Q: How can a nanobody grip a site built largely of strands, where greasy side chains lie among charged and polar ones that are costly to strip of water? The target is a phage tail protein from the Terrabacteria group.

Target: MQHAVITELETSLAFDAEIDNPPSVKENFTTVFIDGNEVKRPDAVQHNGLINIVPQNPSSKIKSFIQNWASSRKKIRIMLDNGSTMYLLEGCYIRKMATENFSITIYYNSFKEA

Starting nanobody: QVQLVESGGGLVQAGGSLRLSCAASGSTSSIIQNGWYRQAPGKERELVAAIYIKFNYPYYADSVKGRFTISRDNAKNTVYLQMNSLKPEDTAVYYCAAMLRIDFENYWGQGTQVTVSS

This is the structural model for those sequences.
Amino acid sequence: MQHAVITELETSLAFDAEIDNPPSVKENFTTVFIDGNEVKRPDAVQHNGLINIVPQNPSSKIKSFIQNWASSRKKIRIMLDNGSTMYLLEGCYIRKMATENFSITIYYNSFKEA
Amino acid sequence: QVQLVESGGGLVQAGGSLRLSCAASGSTSSIIQNGWYRQAPGKERELVAAIYIKFNYPYYADSVKGRFTISRDNAKNTVYLQMNSLKPEDTAVYYCAAMLRIDFENYWGQGTQVTVSS
């Protein structure tokens, strides 16, 4: 887990969190055989993914934000800053929420980095 | 401490343009985001536009996309809101905000009135 600051862009709400992995591009390959030799060809590049987020000492306002987001299943935009890189995540929604500590698994449809 | 001073508000006819400015002074190196918010009478303050300084990415509320542009002059610690194609529903007090990395709290200017007549 690494530290990050999460900012919801529509409201500018921000909080500290621990995350498992920052967003990353995943390259997919298809294996084909040419003259009996294995050759890997690039397939579609994957920009979407999942992130596990553990809020650190969330305020009641942040708890309410997470609960409302989870119940609405609204797609939002998030800024994620891990101290070295900032990411803009698009099309984010909650896949799972733990009610006791407000830990969430979010899906993001795409991202950009600075 | 950060102090913010807005300017550029006023009265303009529908279809007109205004440019708001917000000069920041004090501990400006900890600012991570600038925003413009507005509040019309009887309504809650709403985010209109924001710019995240580290990678210069602007955000716009849907109601102003294509008409408003946020920008920043880093040397002057000044953020701008260019408002084009103004509509009467844009009438509000506009507030500049700076979010500091220290506490992720917004610090506010005094507000500047924008009035768009039909």
């Amino acid at each position: 887990m690494q530290h990050a600051v999460i900012t919801e862009l529509e409201t500018s709400l921000a909080f500290d969190a621990e995350i498992d992995n920052p967003p990353s591009v995943k390259e997919n390959f298809t294996t084909v055989f040419i003259d009996g030799n294995e050759v890997k060809r690039p397939d579609a590049v994957q920009h979407n993914g999942l992130i596990n987020i553990v809020p650190q000492n969330p305020s009641s306002k942040i708890k309410s934000f997470i609960q409302n987001w989870a119940s609405s299943r609204k797609k939002i935009r998030i800024m994620l800053d891990n101290g070295s890189t900032m990411y803009l995540l698009e099309g984010c929604y909650i896949r799972k929420m733990a009610t006791e500590n407000f830990s969430i698994t979010i899906y993001y449809n795409s991202f950009k980095e600075a | 401490q950060v102090q913010l001073v807005e300017s550029g508000g006023g009265l303009v006819q529908a279809g007109g343009s205004l440019r708001l400015s917000c000069a920041a002074s004090g501990s400006t190196s900890s600012i991570i985001q600038n925003g413009w918010y507005r509040q019309a009478p009887g309504k809650e303050r709403e985010l209109v536009a924001a710019i995240y300084i580290k990678f210069n990415y602007p955000y716009y509320a849907d109601s102003v996309k294509g008409r408003f542009t946020i920008s920043r002059d880093n040397a002057k610690n000044t953020v701008y809101l260019q408002m084009n194609s103004l509509k009467p529903e844009d009438t509000a007090v506009y507030y500049c905000a700076a979010m500091l990395r220290i506490d992720f709290e917004n610090y506010w200017g005094q507000g500047t009135q924008v009035t768009v007549s039909s």

A: It has to cover the greasy parts while giving polar groups partners. All structures and binding outcomes here are computed, not measured. Each candidate mutates the template, the best nanobody so far, and numbering is sequential along each chain.

Q: I can only afford improvements. Does Tyr52→Phe with Arg101→Glu and Phe104→Trp qualify?

A: It doesn't; predicted binding goes down. In the template, CDR2's Tyr52 touches target Met86, while in CDR3 Arg101 pairs with target Asp81 and Phe104 covers target Val5 and Ala14. The candidate has no reliable pose, so charge repulsion is only a suspect.

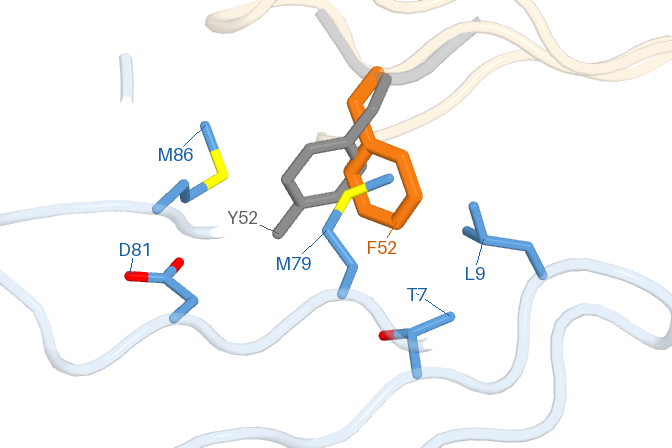
Tyr52→Phe laid onto the earlier pose (old side chain gray, new orange), with target Leu9, Met79 and Met86 in blue. In every panel, a dashed line is a polar contact in that particular model; only those that persist from model to model count as bonds in the text.

Q: Give me a call on Gln33→Asn with Met99→Leu: keep, cut, or indifferent?

A: Keep; predicted binding improves greatly, making this the template. Position 33 in CDR1 gives up its hydrogen bond to target Ser12, and position 99 in CDR3 moves from that serine to target Ala14. The pose shifts: binder Tyr59 hydrogen-bonds to target Arg77, Phe104 reaches target Phe15, and Glu105 pairs with target Lys61. That reseating may explain the gain, though neither mutation is isolated.

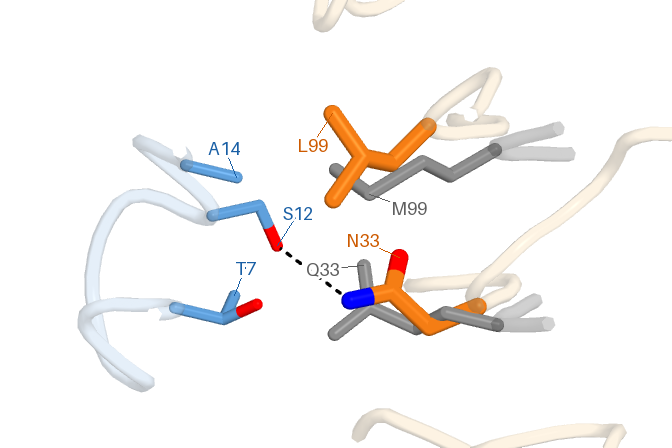
Met99→Leu and Gln33→Asn with target Thr7, Ser12 and Ala14.

Q: Tell me what Asn33→Gln, Leu99→Glu and Phe104→Tyr do to affinity.

A: They lower it sharply in the prediction, and no dependable pose emerges. Leu99 and Phe104 both rest on target Ala14 in the template, so glutamate plausibly brings charge into a nonpolar spot.

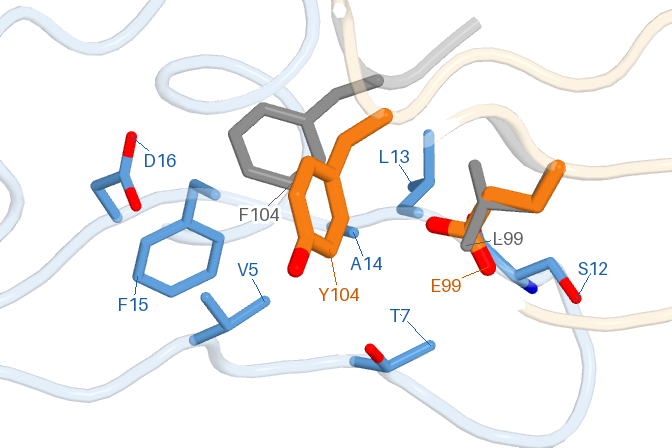
Phe104→Tyr and Leu99→Glu laid onto the earlier pose, with target Val5, Ala14 and Asp16.

Q: What's the effect of Phe104→Tyr with Glu105→Ile?

A: Negative, as modelled. The pose shifts, and position 104 leaves target Ala14, Phe15 and Asp16 for Met79 and a hydrogen bond to Asp81. Uncharged Ile105 loses the salt bridge to target Lys61.

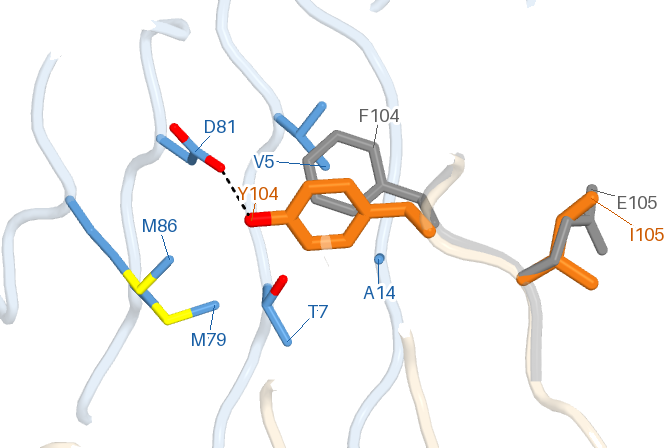
Phe104→Tyr and Glu105→Ile, the old binder laid onto the new pose, with target Val5, Met79 and Asp81.

Q: Does Tyr52→Ile with Arg101→Leu and Glu105→Asp qualify for my budget?

A: It doesn't; expected binding falls steeply. The template's Tyr52 lies against target Leu9, Met79 and Met86, while Arg101 and Glu105 form salt bridges to target Asp16 and Lys61. All are put at risk, but no trustworthy pose shows what remains.

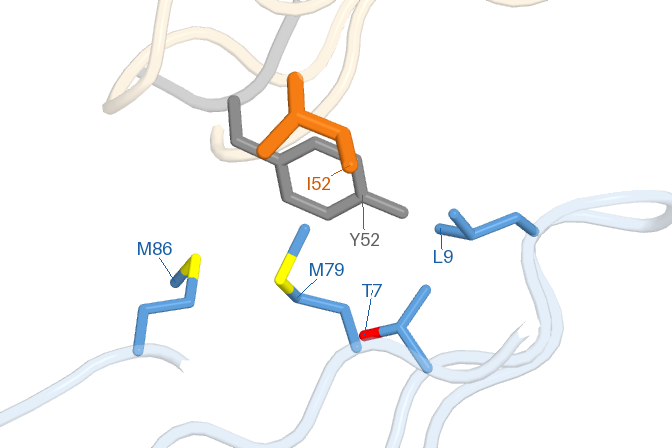
Tyr52→Ile with target Leu9, Met79 and Met86.

Q: Keep, cut, or indifferent on Phe104→Gly?

A: Cut; computed binding is far worse, with no settled pose. Glycine has no side chain to replace the ring spanning target Val5, Ala14, Phe15 and Asp16, which suggests that this packing anchors CDR3.

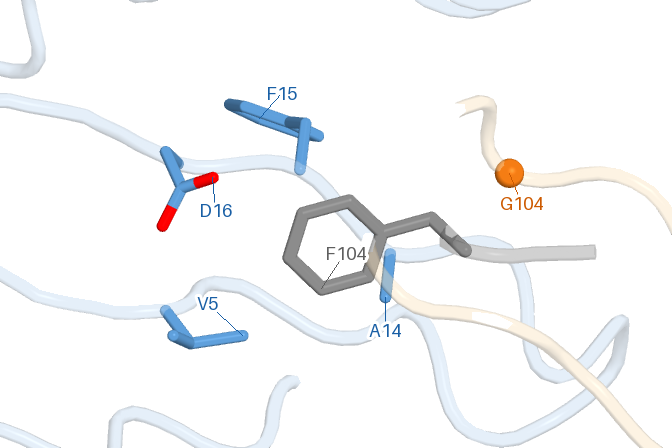
Phe104→Gly with target Val5, Ala14, Phe15 and Asp16.

Q: What do Tyr52→Ser, Phe55→Arg and Tyr57→Ile do to affinity?

A: They lower predicted affinity greatly. Arg55 gains a salt bridge to target Asp81, but binder Lys54 loses its own. Ser52 keeps only target Met86, and Ile57 leaves target Met79. New polar contacts apparently cannot replace these CDR2 rings.

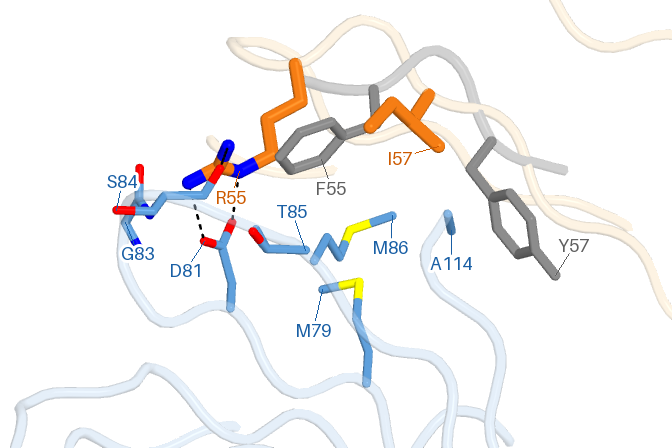
Phe55→Arg and Tyr57→Ile with target Met79, Asp81 and Met86.

Q: A verdict on Asn33→Arg?

A: Negative, and strongly so in the prediction. Asn33 only grazes target Thr7 and Ser12. A long, charged arginine may not fit there, though the candidate cannot be placed with confidence.

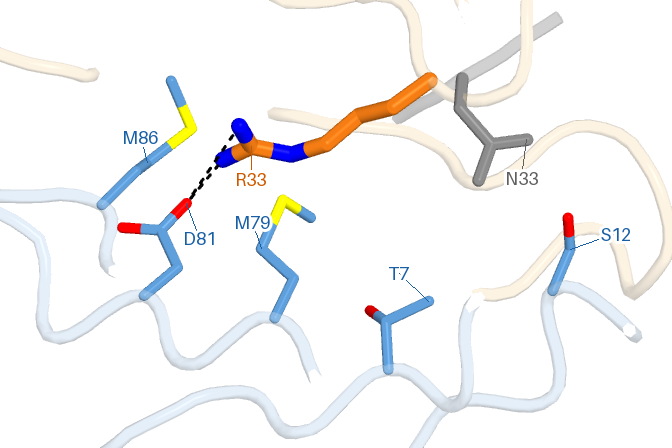
Asn33→Arg with target Thr7, Ser12 and Met79.

Q: Does Phe55→Pro with Leu99→Val count as an improvement?

A: It doesn't; modelled binding goes down. Pro55 keeps target Met86 but loses Asp81 and Thr85, and Val99 scarcely reaches target Ala14. Both seem too short.

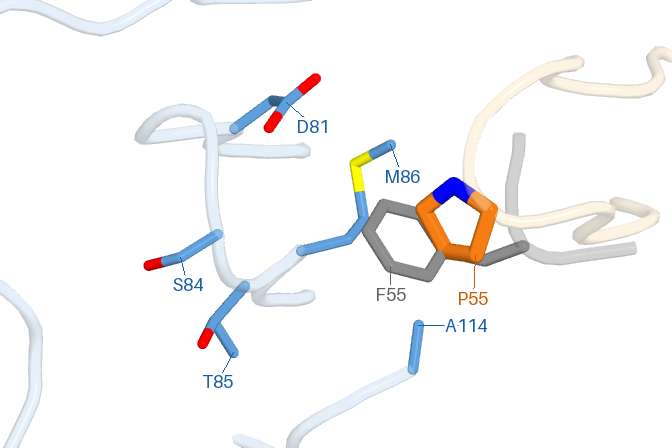
Phe55→Pro with target Asp81, Thr85 and Met86.

Q: Your call on Tyr52→Phe, Phe55→Tyr and Leu100→Asp?

A: Keep; predicted binding improves, and this becomes the template. Phe52 adds target Thr7 to its contacts. Tyr55 retains ring packing and hydrogen-bonds to target Asp81, which loses its salt bridge with binder Lys54. Position 100 in CDR3 has no stable target contact before or after. The credit belongs to the set.

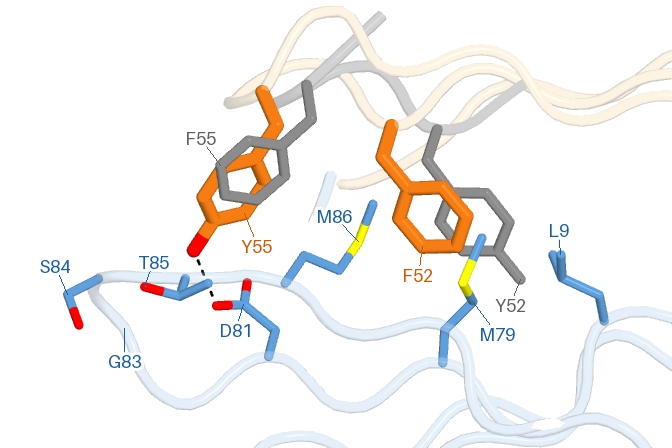
Phe55→Tyr and Tyr52→Phe with target Leu9, Asp81 and Met86.

Q: Tell me what Tyr59→Asn does to affinity.

A: It lowers computed affinity. This CDR2 tyrosine lies across target Leu9, Arg77, Met79 and Leu88, hydrogen-bonding to the arginine. Asparagine reaches only Leu9, and a new bond to that residue's backbone seems poor compensation.

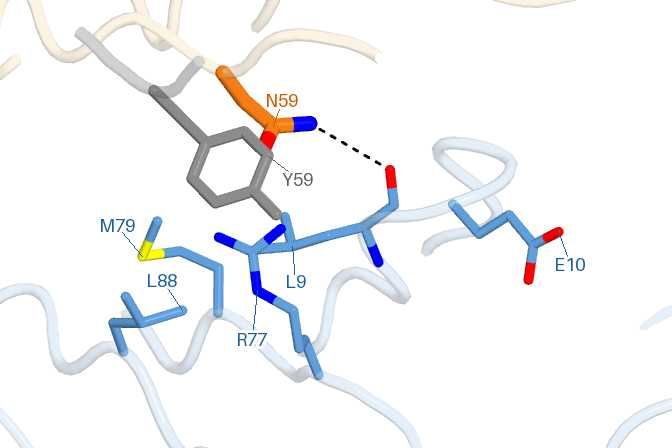
Tyr59→Asn with target Leu9, Arg77, Met79 and Leu88.

Q: What's the effect of Lys54→Leu, Tyr55→Trp and Leu99→Tyr, briefly?

A: Strongly negative, by prediction. Leu54 loses a hydrogen bond to the backbone of target Gly83, while Trp55 preserves the one to target Asp81. Tyr99 spreads over target Val5, Ala14 and Phe15, and binder Phe104 loses those same contacts, suggesting competition for space.

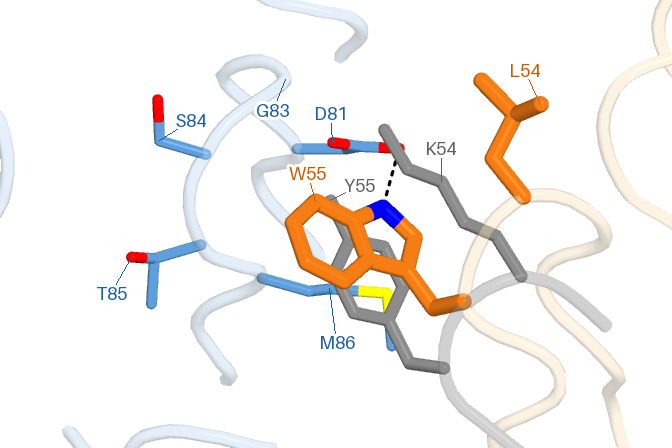
Tyr55→Trp and Lys54→Leu with target Asp81, Gly83 and Met86.

Q: Is Asn34→Met worth my budget?

A: It is; predicted binding goes up, and the template takes the mutation. Neither side chain at this CDR1 position steadily touches the target, so contacts don't explain the gain.

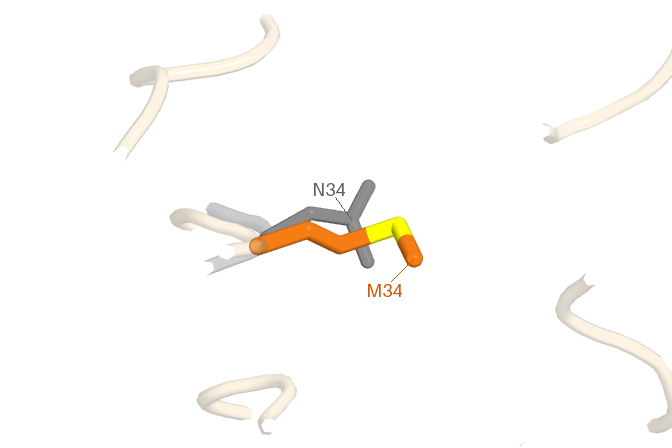
Asn34→Met, with no target residue near enough to draw.

Q: Keep, cut, or indifferent on Tyr55→Ile, Arg101→Asp and Phe104→Trp?

A: Cut; expected binding worsens greatly. Ile55 loses the hydrogen bond to target Asp81, and Asp101 gives up arginine's links to target His3 and Asp16. Trp104 hydrogen-bonds to that Asp16, but the losses, perhaps with repulsion between the aspartates, appear to dominate.

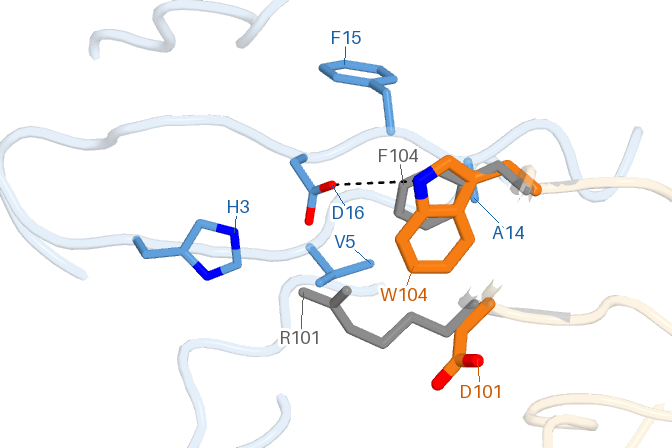
Phe104→Trp and Arg101→Asp with target His3, Ala14 and Asp16.

Q: What does Phe104→Leu do to affinity?

A: It leaves predicted affinity about unchanged, so the template keeps phenylalanine. Leucine loses target Val5 but still covers Ala14, Phe15 and Asp16. A sizeable nonpolar side chain seems sufficient, even without a ring.

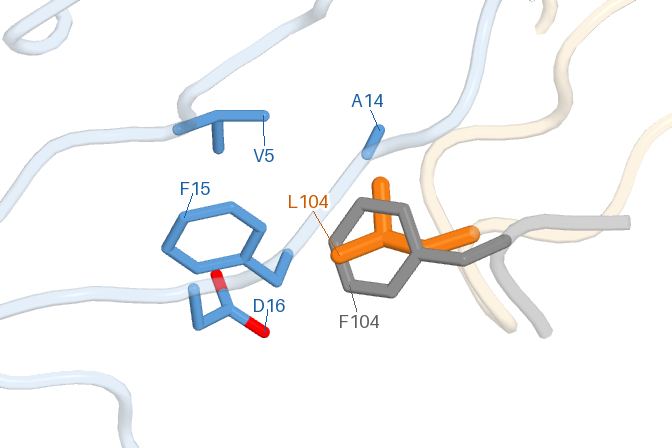
Phe104→Leu with target Val5, Ala14, Phe15 and Asp16.

Q: And Leu99→Tyr alone?

A: Negative, by a large computed margin. Tyrosine still touches target Ala14, but binder Phe104 again loses target Val5, Ala14 and Phe15. The extra bulk probably crowds it out.

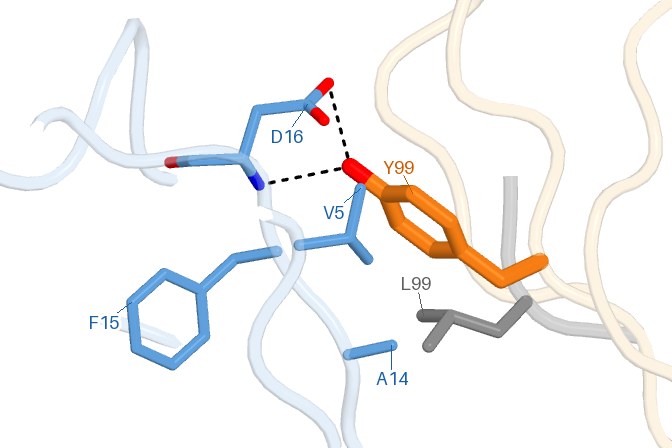
Leu99→Tyr, the old binder laid onto the new pose, with target Val5, Ala14 and Phe15.

Q: Does Phe52→Ser with Leu99→Ala qualify?

A: It doesn't; predicted binding drops sharply. Ser52 loses target Thr7 and Leu9 and merely brushes Met79 and Met86, while Ala99 loses target Ala14. The small side chains likely leave both nonpolar patches poorly covered.

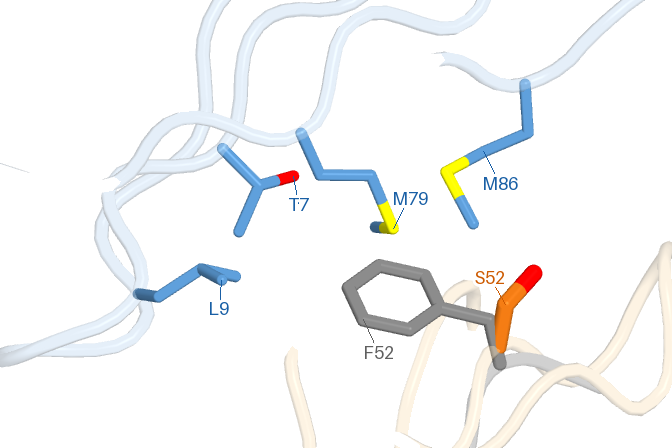
Phe52→Ser with target Thr7, Leu9, Met79 and Met86.

Q: Which design comes out best overall?

A: The one carrying Gln33→Asn, Asn34→Met, Tyr52→Phe, Phe55→Tyr, Met99→Leu and Leu100→Asp. It is predicted to bind far better than the start, with a confidently modelled interface.

Final nanobody: QVQLVESGGGLVQAGGSLRLSCAASGSTSSIINMGWYRQAPGKERELVAAIFIKYNYPYYADSVKGRFTISRDNAKNTVYLQMNSLKPEDTAVYYCAALDRIDFENYWGQGTQVTVSS

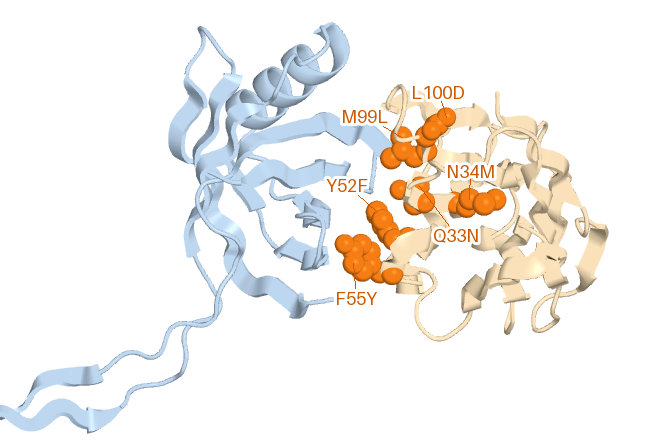
The final complex, target pale blue and binder pale orange, with side chains that differ from the start as orange spheres.

Q: So what does this target want from a binder?

A: The predictions favor aromatic CDR2 residues at 52, 55, 57 and 59 over target Leu9, Met79, Met86 and Leu88, with Tyr55 and Tyr59 also hydrogen-bonding to target Asp81 and Arg77. In CDR3 they favor leucine at 99 and phenylalanine or leucine at 104 around target Ala14, flanked by Arg101 and Glu105 opposite target Asp16 and Lys61. In CDR1 they favor Asn33 and Met34.

They disfavor arginine at 33, tyrosine at 99, glycine at 104 and asparagine at 59. Shrinking the other CDR2 rings or Leu99, or removing the CDR3 salt bridges, also looks costly, though that evidence comes from combined mutations.